The target is a bacterial 4-hydroxybenzoyl-CoA thioesterase.

Target sequence: MKIVHHANYVRYLELARVAWMDEHDRPYRAYVAEGLHFATIRVEVDYRRSAAFDDVLEIATWMEWVRGASLRMSYAIHREGEVLAVAATEHAMVDESGRPRRIPKDRRDALATRALSRRQGA

Starting nanobody, numbered sequentially along its chain: QVQLVESGGGLVQPGGSLRLSCAASGFSFSNYFMNWYRQVPGQGLEWVTSIFTPDYPNYADSVKGRFTVSRDNPKSTVSLQMNSLKPEDTGVYYCMALDNDDDVNEHWGQGTQVTVSS

All structures and effects described here come from computation, and none has been measured by experiment.

Q: The first change to the nanobody is Ser50→Ile, at a CDR2 serine that rests against target Pro100. I need a binder at least as good as the starting design. Is this one predicted to clear that bar?

A: No, it falls short. Ile50 still meets the proline, but binder Phe33 loses target Ala92 and binder Tyr37 loses target Arg99. The branched side chain probably displaces nearby contacts. The start remains the working design.

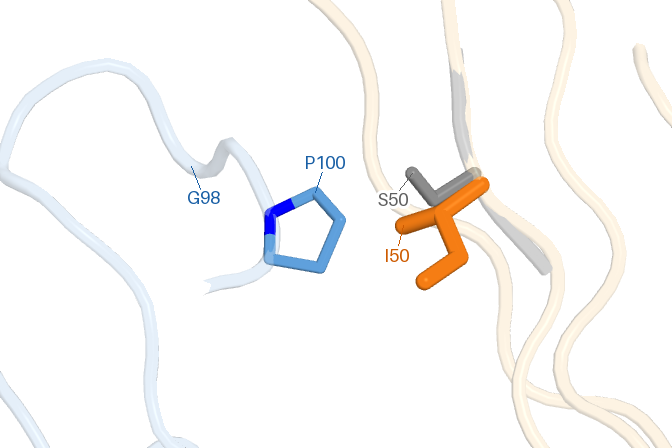
Ser50→Ile beside target Gly98 and Pro100, with the old side chain gray, the new one orange and target residues blue. Here and below, any dashes link polar atoms that lie close in one sampled model; the discussion ignores those that don't recur across predictions.

Q: In CDR1, Phe33 covers target Ala69, Ser70 and Ala92, while Asp101 in CDR3 grazes target Gly68. Would Phe33→Ser + Asp101→Glu be expected to bind better or worse?

A: Far worse, and no reliable placement on the target emerges. Losing the ring is the likelier cause, though the changes are not separated.

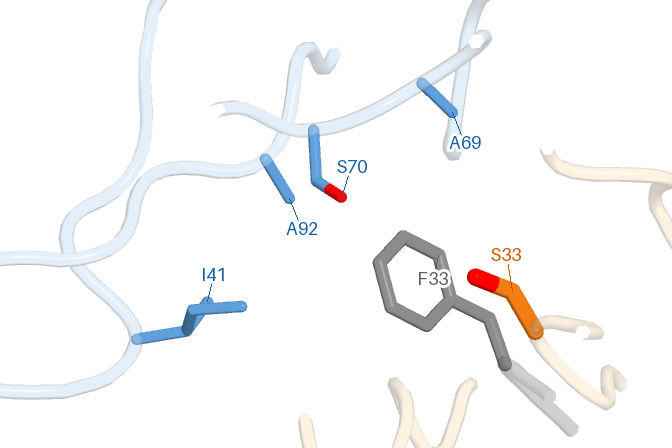
Phe33→Ser near target Ala69, Ser70 and Ala92.

Q: Leu98 in CDR3 only brushes target Ala69, Pro100 and Arg102. What is the predicted consequence of Leu98→Phe?

A: Improvement. Phe98 presses against all three and target Arg101 too. Its broad ring seems to fill space that leucine leaves open. This becomes the working design.

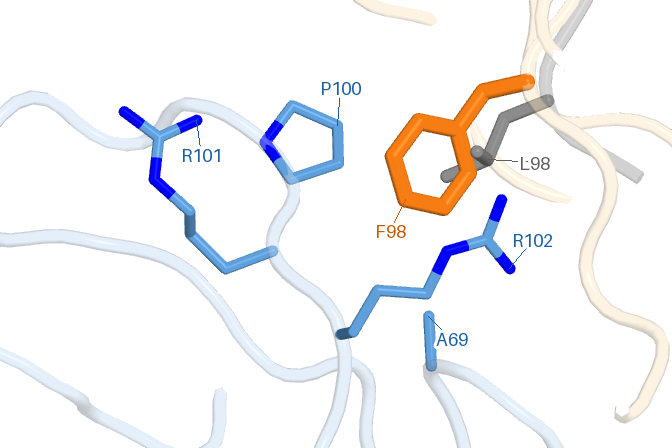
Leu98→Phe among target Ala69, Pro100, Arg101 and Arg102.

Q: Phe98→Leu + Asn105→Tyr replaces that ring and a CDR3 asparagine lightly touching target Arg102. Is the pair predicted to be at least as good as the working design?

A: No, it falls short. Leu98 makes only glancing contacts, and Tyr105 finds no lasting partner, so it apparently cannot make up for the missing phenylalanine.

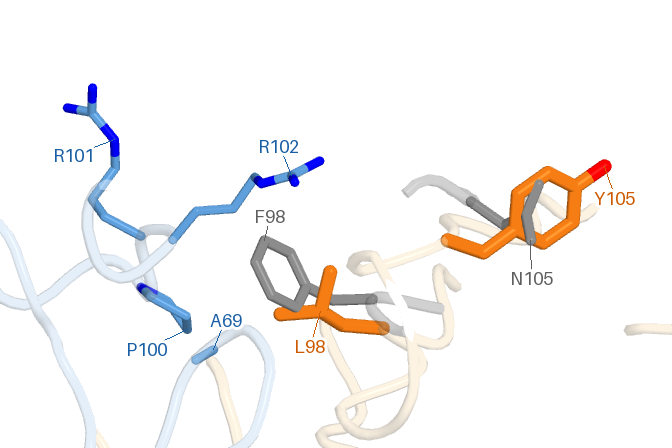
Phe98→Leu + Asn105→Tyr with target Ala69, Pro100, Arg101 and Arg102.

Q: Asn58 in CDR2 hydrogen-bonds to the backbone of target Gly98. Would Asn58→His bind better or worse in the model?

A: Far worse. His58 just skims target Ala39 and Gly98, and the bond is gone. Although histidine can donate hydrogen bonds, its rigid ring probably cannot take up the required position.

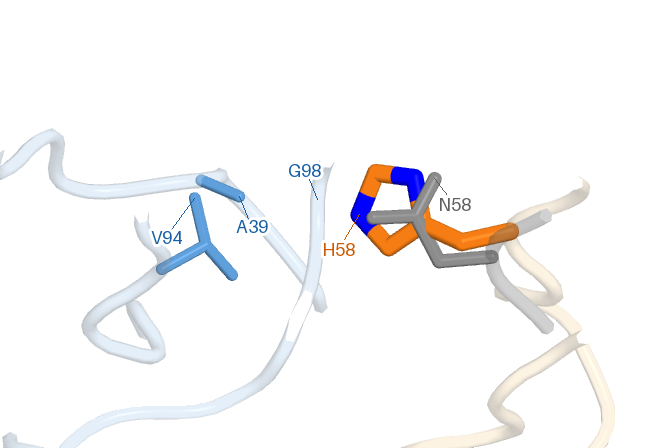
Asn58→His near target Ala39, Val94 and Gly98.

Q: Asn58→Ser + Glu106→Asp alters the same asparagine and a CDR3 glutamate with no steady target contact. Which word describes the predicted effect?

A: Improvement. Ser58 keeps the bond to target Gly98 and nestles against it. Asp106 forms a salt bridge with target Arg102, and binder Asp101 gains one with target Arg67. The shorter side chains may place their polar groups better, though either could account for the gain. Both enter the working design.

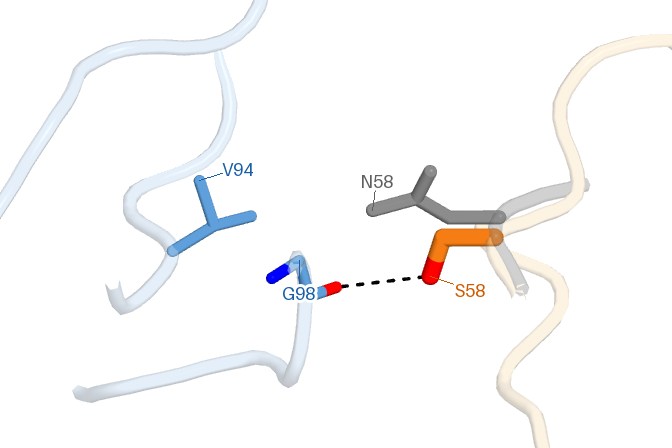
Asn58→Ser beside target Val94 and Gly98.

Q: Asp99 in CDR3 bonds to target Arg102 through its own backbone. Is Asp99→Ala predicted to meet the standard of the working design?

A: Yes, it roughly matches it. Alanine makes the same backbone bond, which suggests that the acidic side chain adds little. The working design keeps Asp99.

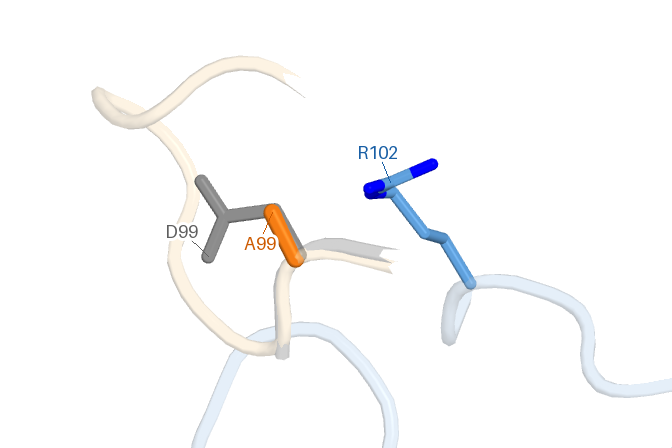
Asp99→Ala beside target Arg102.

Q: Phe33 lies on target Ala69 and Ala92, Phe52 in CDR2 on target Ile41, Ala92, Val94 and Pro100, and Phe98 on target Ala69 and Pro100 through Arg102. Asn100 in CDR3 hydrogen-bonds along target Gly68, Ala69 and Ser70. Would Phe33→Met + Phe52→Ile + Phe98→Lys + Asn100→Lys be predicted to bind better or worse?

A: Far worse. Met33 reaches only target Pro100, Ile52 loses target Ile41 and Val94, and Lys98 brings positive charge close to target Arg102. Lys100 makes backbone bonds but none through its side chain. Lost aromatic packing and repulsion plausibly both contribute.

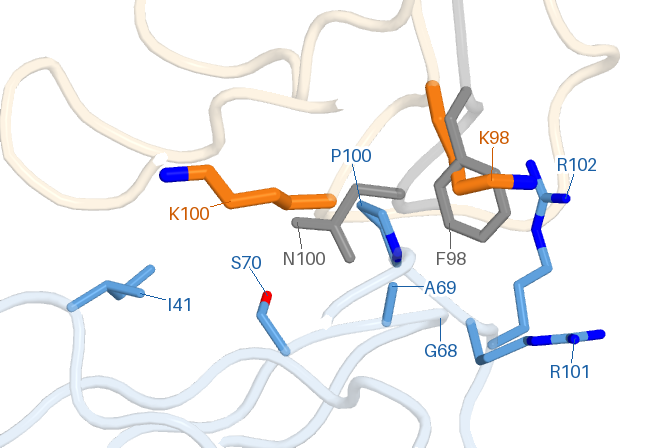
Asn100→Lys + Phe98→Lys with target Ala69, Ser70, Pro100 and Arg102.

Q: Phe33→Asn alters only the ring over target Ala69 and Ala92. What is the computed consequence?

A: Decline, and a large one. Asn33 scarcely reaches target Ala69. A small polar group seems a poor cover for this nonpolar patch.

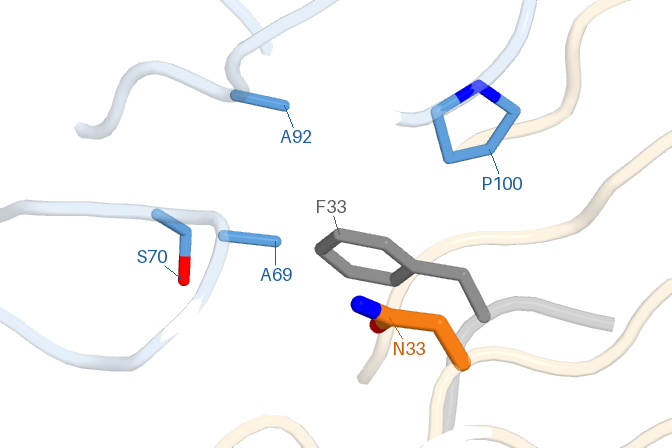
Phe33→Asn near target Ala69, Ser70, Ala92 and Pro100.

Q: Phe33→Tyr + Ser50→Tyr changes that ring and the serine against target Pro100. I need to equal the working design or beat it. Does the prediction clear that bar?

A: No, it falls short. Tyr33 keeps its packing and bonds to the backbone of target Ala69, while Tyr50 covers target Val94 and Pro100. However, binder Phe52 loses target Ala92 and Val94. Bulk at position 50 may be crowding its neighbour, though neither tyrosine is tested alone.

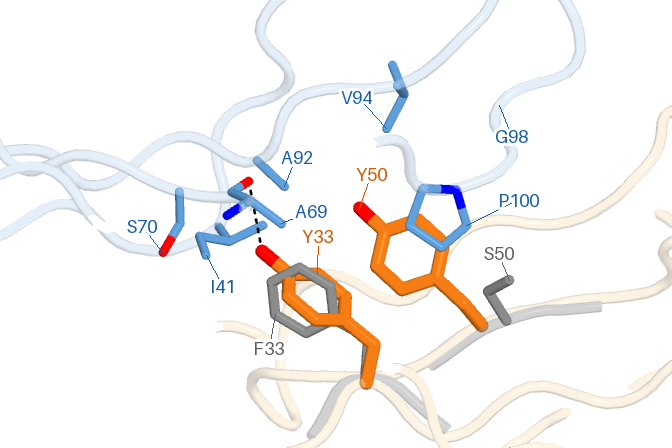
Phe33→Tyr + Ser50→Tyr with target Ala69, Ala92, Val94 and Pro100.

Q: Ser50 touches target Pro100, and Asp102 in CDR3 forms a salt bridge with target Arg108 while sitting near the like-charged target Asp109. Would Ser50→Glu + Asp102→Tyr be expected to bind better or worse?

A: Far worse. Tyr102 leans on Arg108 without the salt bridge. Glu50 stays against the proline, but binder Phe52 loses target Ala92, Val94 and Pro100. A longer, charged residue probably disrupts this nonpolar cluster, and the lost bridge may add to the cost.

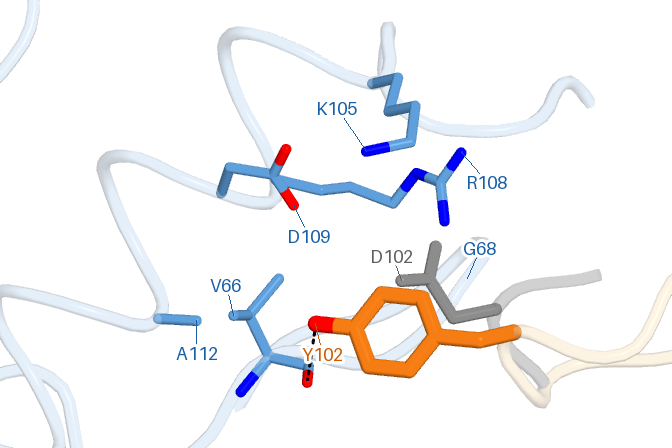
Asp102→Tyr near target Lys105, Arg108 and Asp109.

Q: Phe98→His swaps the ring lying on target Ala69, Pro100, Arg101 and Arg102. What verdict sums up the predicted effect?

A: Decline, by a wide margin. His98 retains just a faint contact with target Arg102. Being aromatic is apparently not enough when the ring is smaller and more polar.

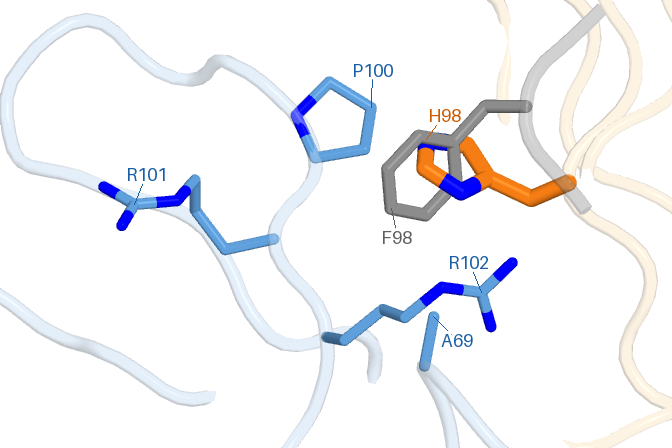
Phe98→His among target Ala69, Pro100, Arg101 and Arg102.

Q: Tyr56 in CDR2 rests on target Ala39 and Ile41, and Asn100 bonds along target Gly68 through Ser70. Is Tyr56→Met + Asn100→Ser predicted to do at least as well as the working design?

A: No, it falls far short. Met56 has no stable contact, and Ser100 makes backbone bonds but loses the side-chain ones. Asparagine's amide probably helps anchor CDR3, although the loss at position 56 could also matter.

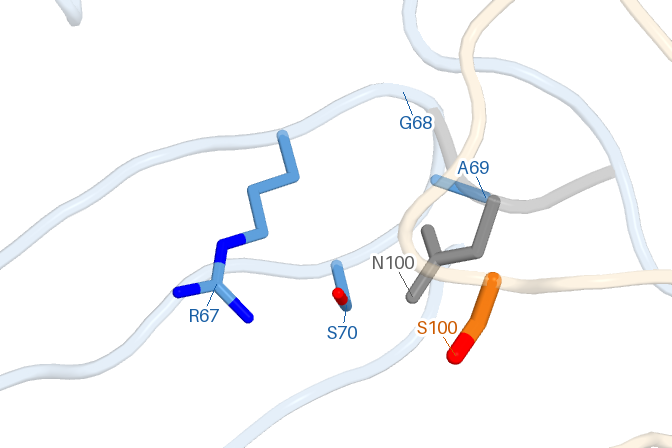
Asn100→Ser along target Arg67, Gly68, Ala69 and Ser70.

Q: Phe98→Arg returns to the ring against target Ala69 and Pro100 through Arg102. Is modelled binding better or worse?

A: Far worse. Arg98 bonds to the backbone of target Pro100, but gives up most of the ring's packing and sits close to positively charged target Arg102. One hydrogen bond seems too little to repay those costs.

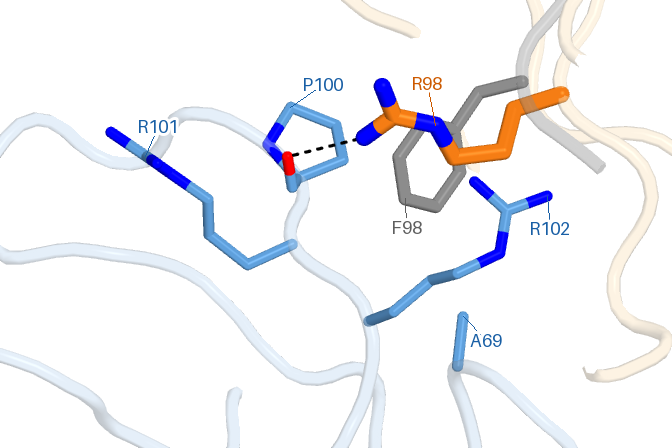
Phe98→Arg among target Ala69, Pro100, Arg101 and Arg102.

Q: Tyr56→Met + Ser58→Leu replaces the tyrosine on target Ala39 and Ile41 and the serine bonded to target Gly98. What does the model predict?

A: Decline. Met56 does reach target Ile41 here, but Leu58 has no polar group to bond with Gly98 and makes only light contacts. That missing bond is a likely contributor.

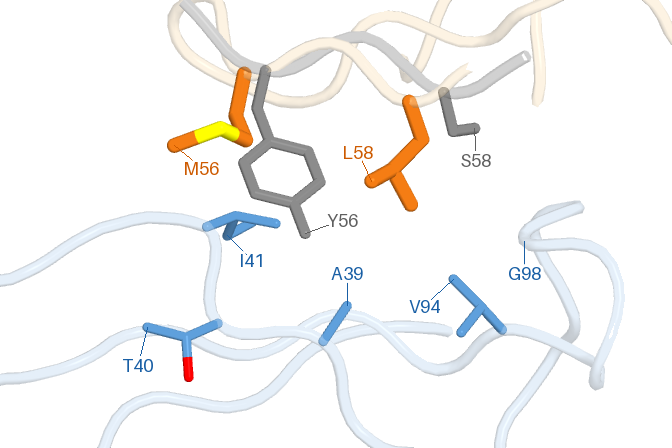
Tyr56→Met + Ser58→Leu with target Ala39, Ile41, Val94 and Gly98.

Q: Pro54 in CDR2 has no steady contact, and Tyr56 lies on target Ala39 and Ile41. Asp99 bonds through its backbone to target Arg102, and Asp102 pairs with target Arg108 near target Asp109. Is Pro54→Thr + Tyr56→Thr + Asp99→Ala + Asp102→Gln predicted to clear the bar set by the working design?

A: Yes, and surpasses it. Both threonines touch target Ile41 and hydrogen-bond to its backbone, with Thr54 also reaching target Arg42. Gln102 bonds to and lies against Arg108, without putting a negative charge near Asp109. Ala99 keeps its backbone bond and made little difference alone, so the gain probably lies among the other three. All four join the working design.

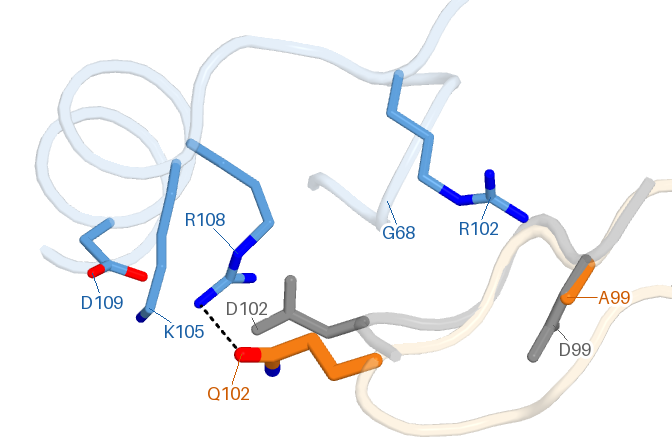
Asp102→Gln + Asp99→Ala with target Arg102, Arg108 and Asp109.

Q: Ser58 bonds to target Gly98, and Asp106 pairs with target Arg102. Would Ser58→Val + Asp106→Leu be predicted to bind better or worse?

A: Worse. Val58 touches Gly98 without bonding, and Leu106 has no lasting contact. Two polar links disappear together, and either loss could explain the drop.

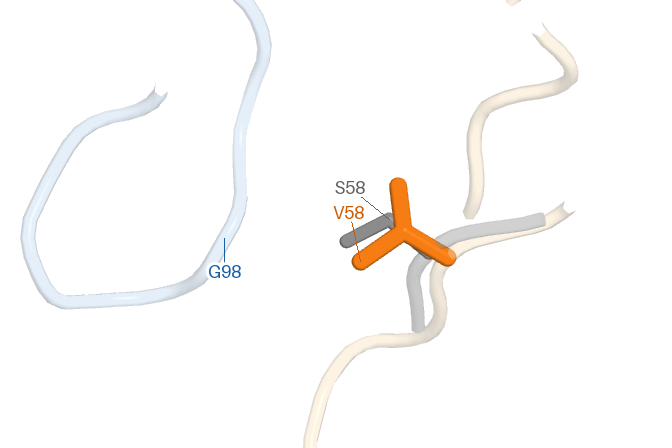
Ser58→Val beside target Gly98.

Q: Asn35 in CDR1 grazes target Pro100, and Ser50, Phe52 and Phe98 all press on it, the two rings also covering its surroundings. Which word fits the predicted effect of Asn35→Ile + Ser50→Met + Phe52→Asn + Phe98→Trp?

A: Decline, and a steep one. The model finds no dependable arrangement of the complex, so contacts cannot explain the result, and tryptophan cannot be judged apart from the other changes.

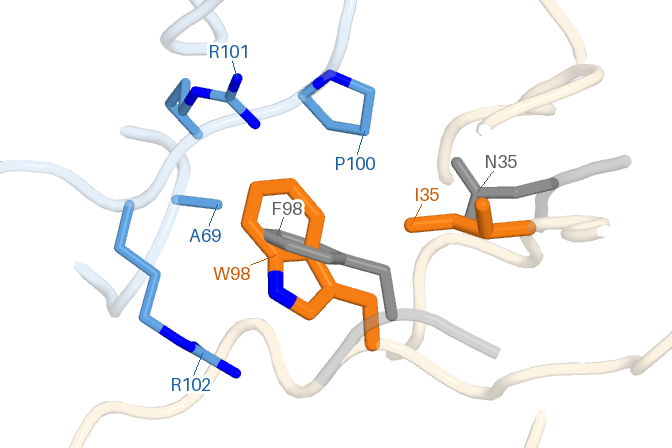
Phe98→Trp + Asn35→Ile near target Ala69, Pro100, Arg101 and Arg102.

Q: Ser50→Glu + Ser58→Ile replaces the serines at target Pro100 and Gly98. Is it predicted to be at least the equal of the working design?

A: No, it falls far short. Glu50 still meets the proline, while Ile58 touches target Arg99 and loses the Gly98 bond. Binder Trp47 loses target Ser97 and Gly98, and binder Thr56 its bond to target Ile41. The larger side chains probably unsettle the fit against this target loop.

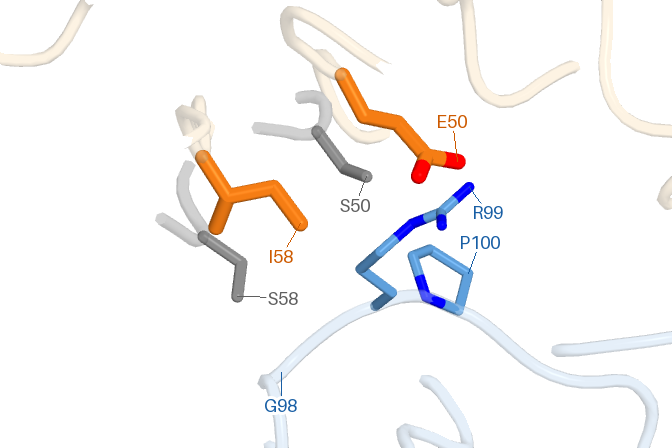
Ser58→Ile + Ser50→Glu with target Gly98, Arg99 and Pro100.

The best design overall carries Pro54→Thr + Tyr56→Thr + Asn58→Ser + Leu98→Phe + Asp99→Ala + Asp102→Gln + Glu106→Asp. It is predicted to bind far better than the start, with a confidently modelled interface.

Final sequence: QVQLVESGGGLVQPGGSLRLSCAASGFSFSNYFMNWYRQVPGQGLEWVTSIFTTDTPSYADSVKGRFTVSRDNPKSTVSLQMNSLKPEDTGVYYCMAFANDQDVNDHWGQGTQVTVSS

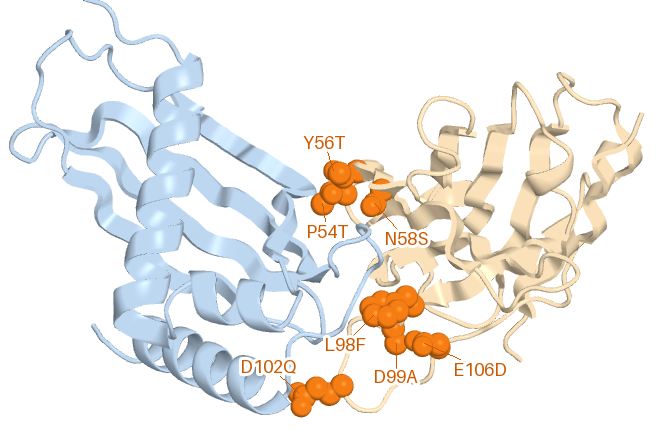
The final complex, with the target pale blue, the binder pale orange and side chains that differ from the start as orange spheres.

For this target, the predictions favor large, nonpolar rings around its Pro100. Binder Phe33, Phe52 and Phe98 cover that proline and nearby target Ile41, Ala69, Ala92 and Val94, while framework Trp47 lies along target Ser97 through Pro100. Single changes support phenylalanine at binder positions 33 and 98, and favor the small Ser50 over isoleucine.

Around this core, they favor compact polar side chains that bond to the target's backbone: Thr54 and Thr56 to its Ile41, Ser58 to its Gly98, and Asn100 to its Ala69 and Ser70. Binder Asp106 offers a negative charge to target Arg102, and neutral Gln102 meets target Arg108 beside an acidic neighbour. These preferences rest largely on combined changes, so they are less certain. Binder position 99 accepts aspartate or alanine.

The predictions argue against bulk or charge at binder position 50, small polar residues at 33, side chains at 58 that lose the bond to target Gly98, and a smaller or positively charged residue at 98, next to target Arg102.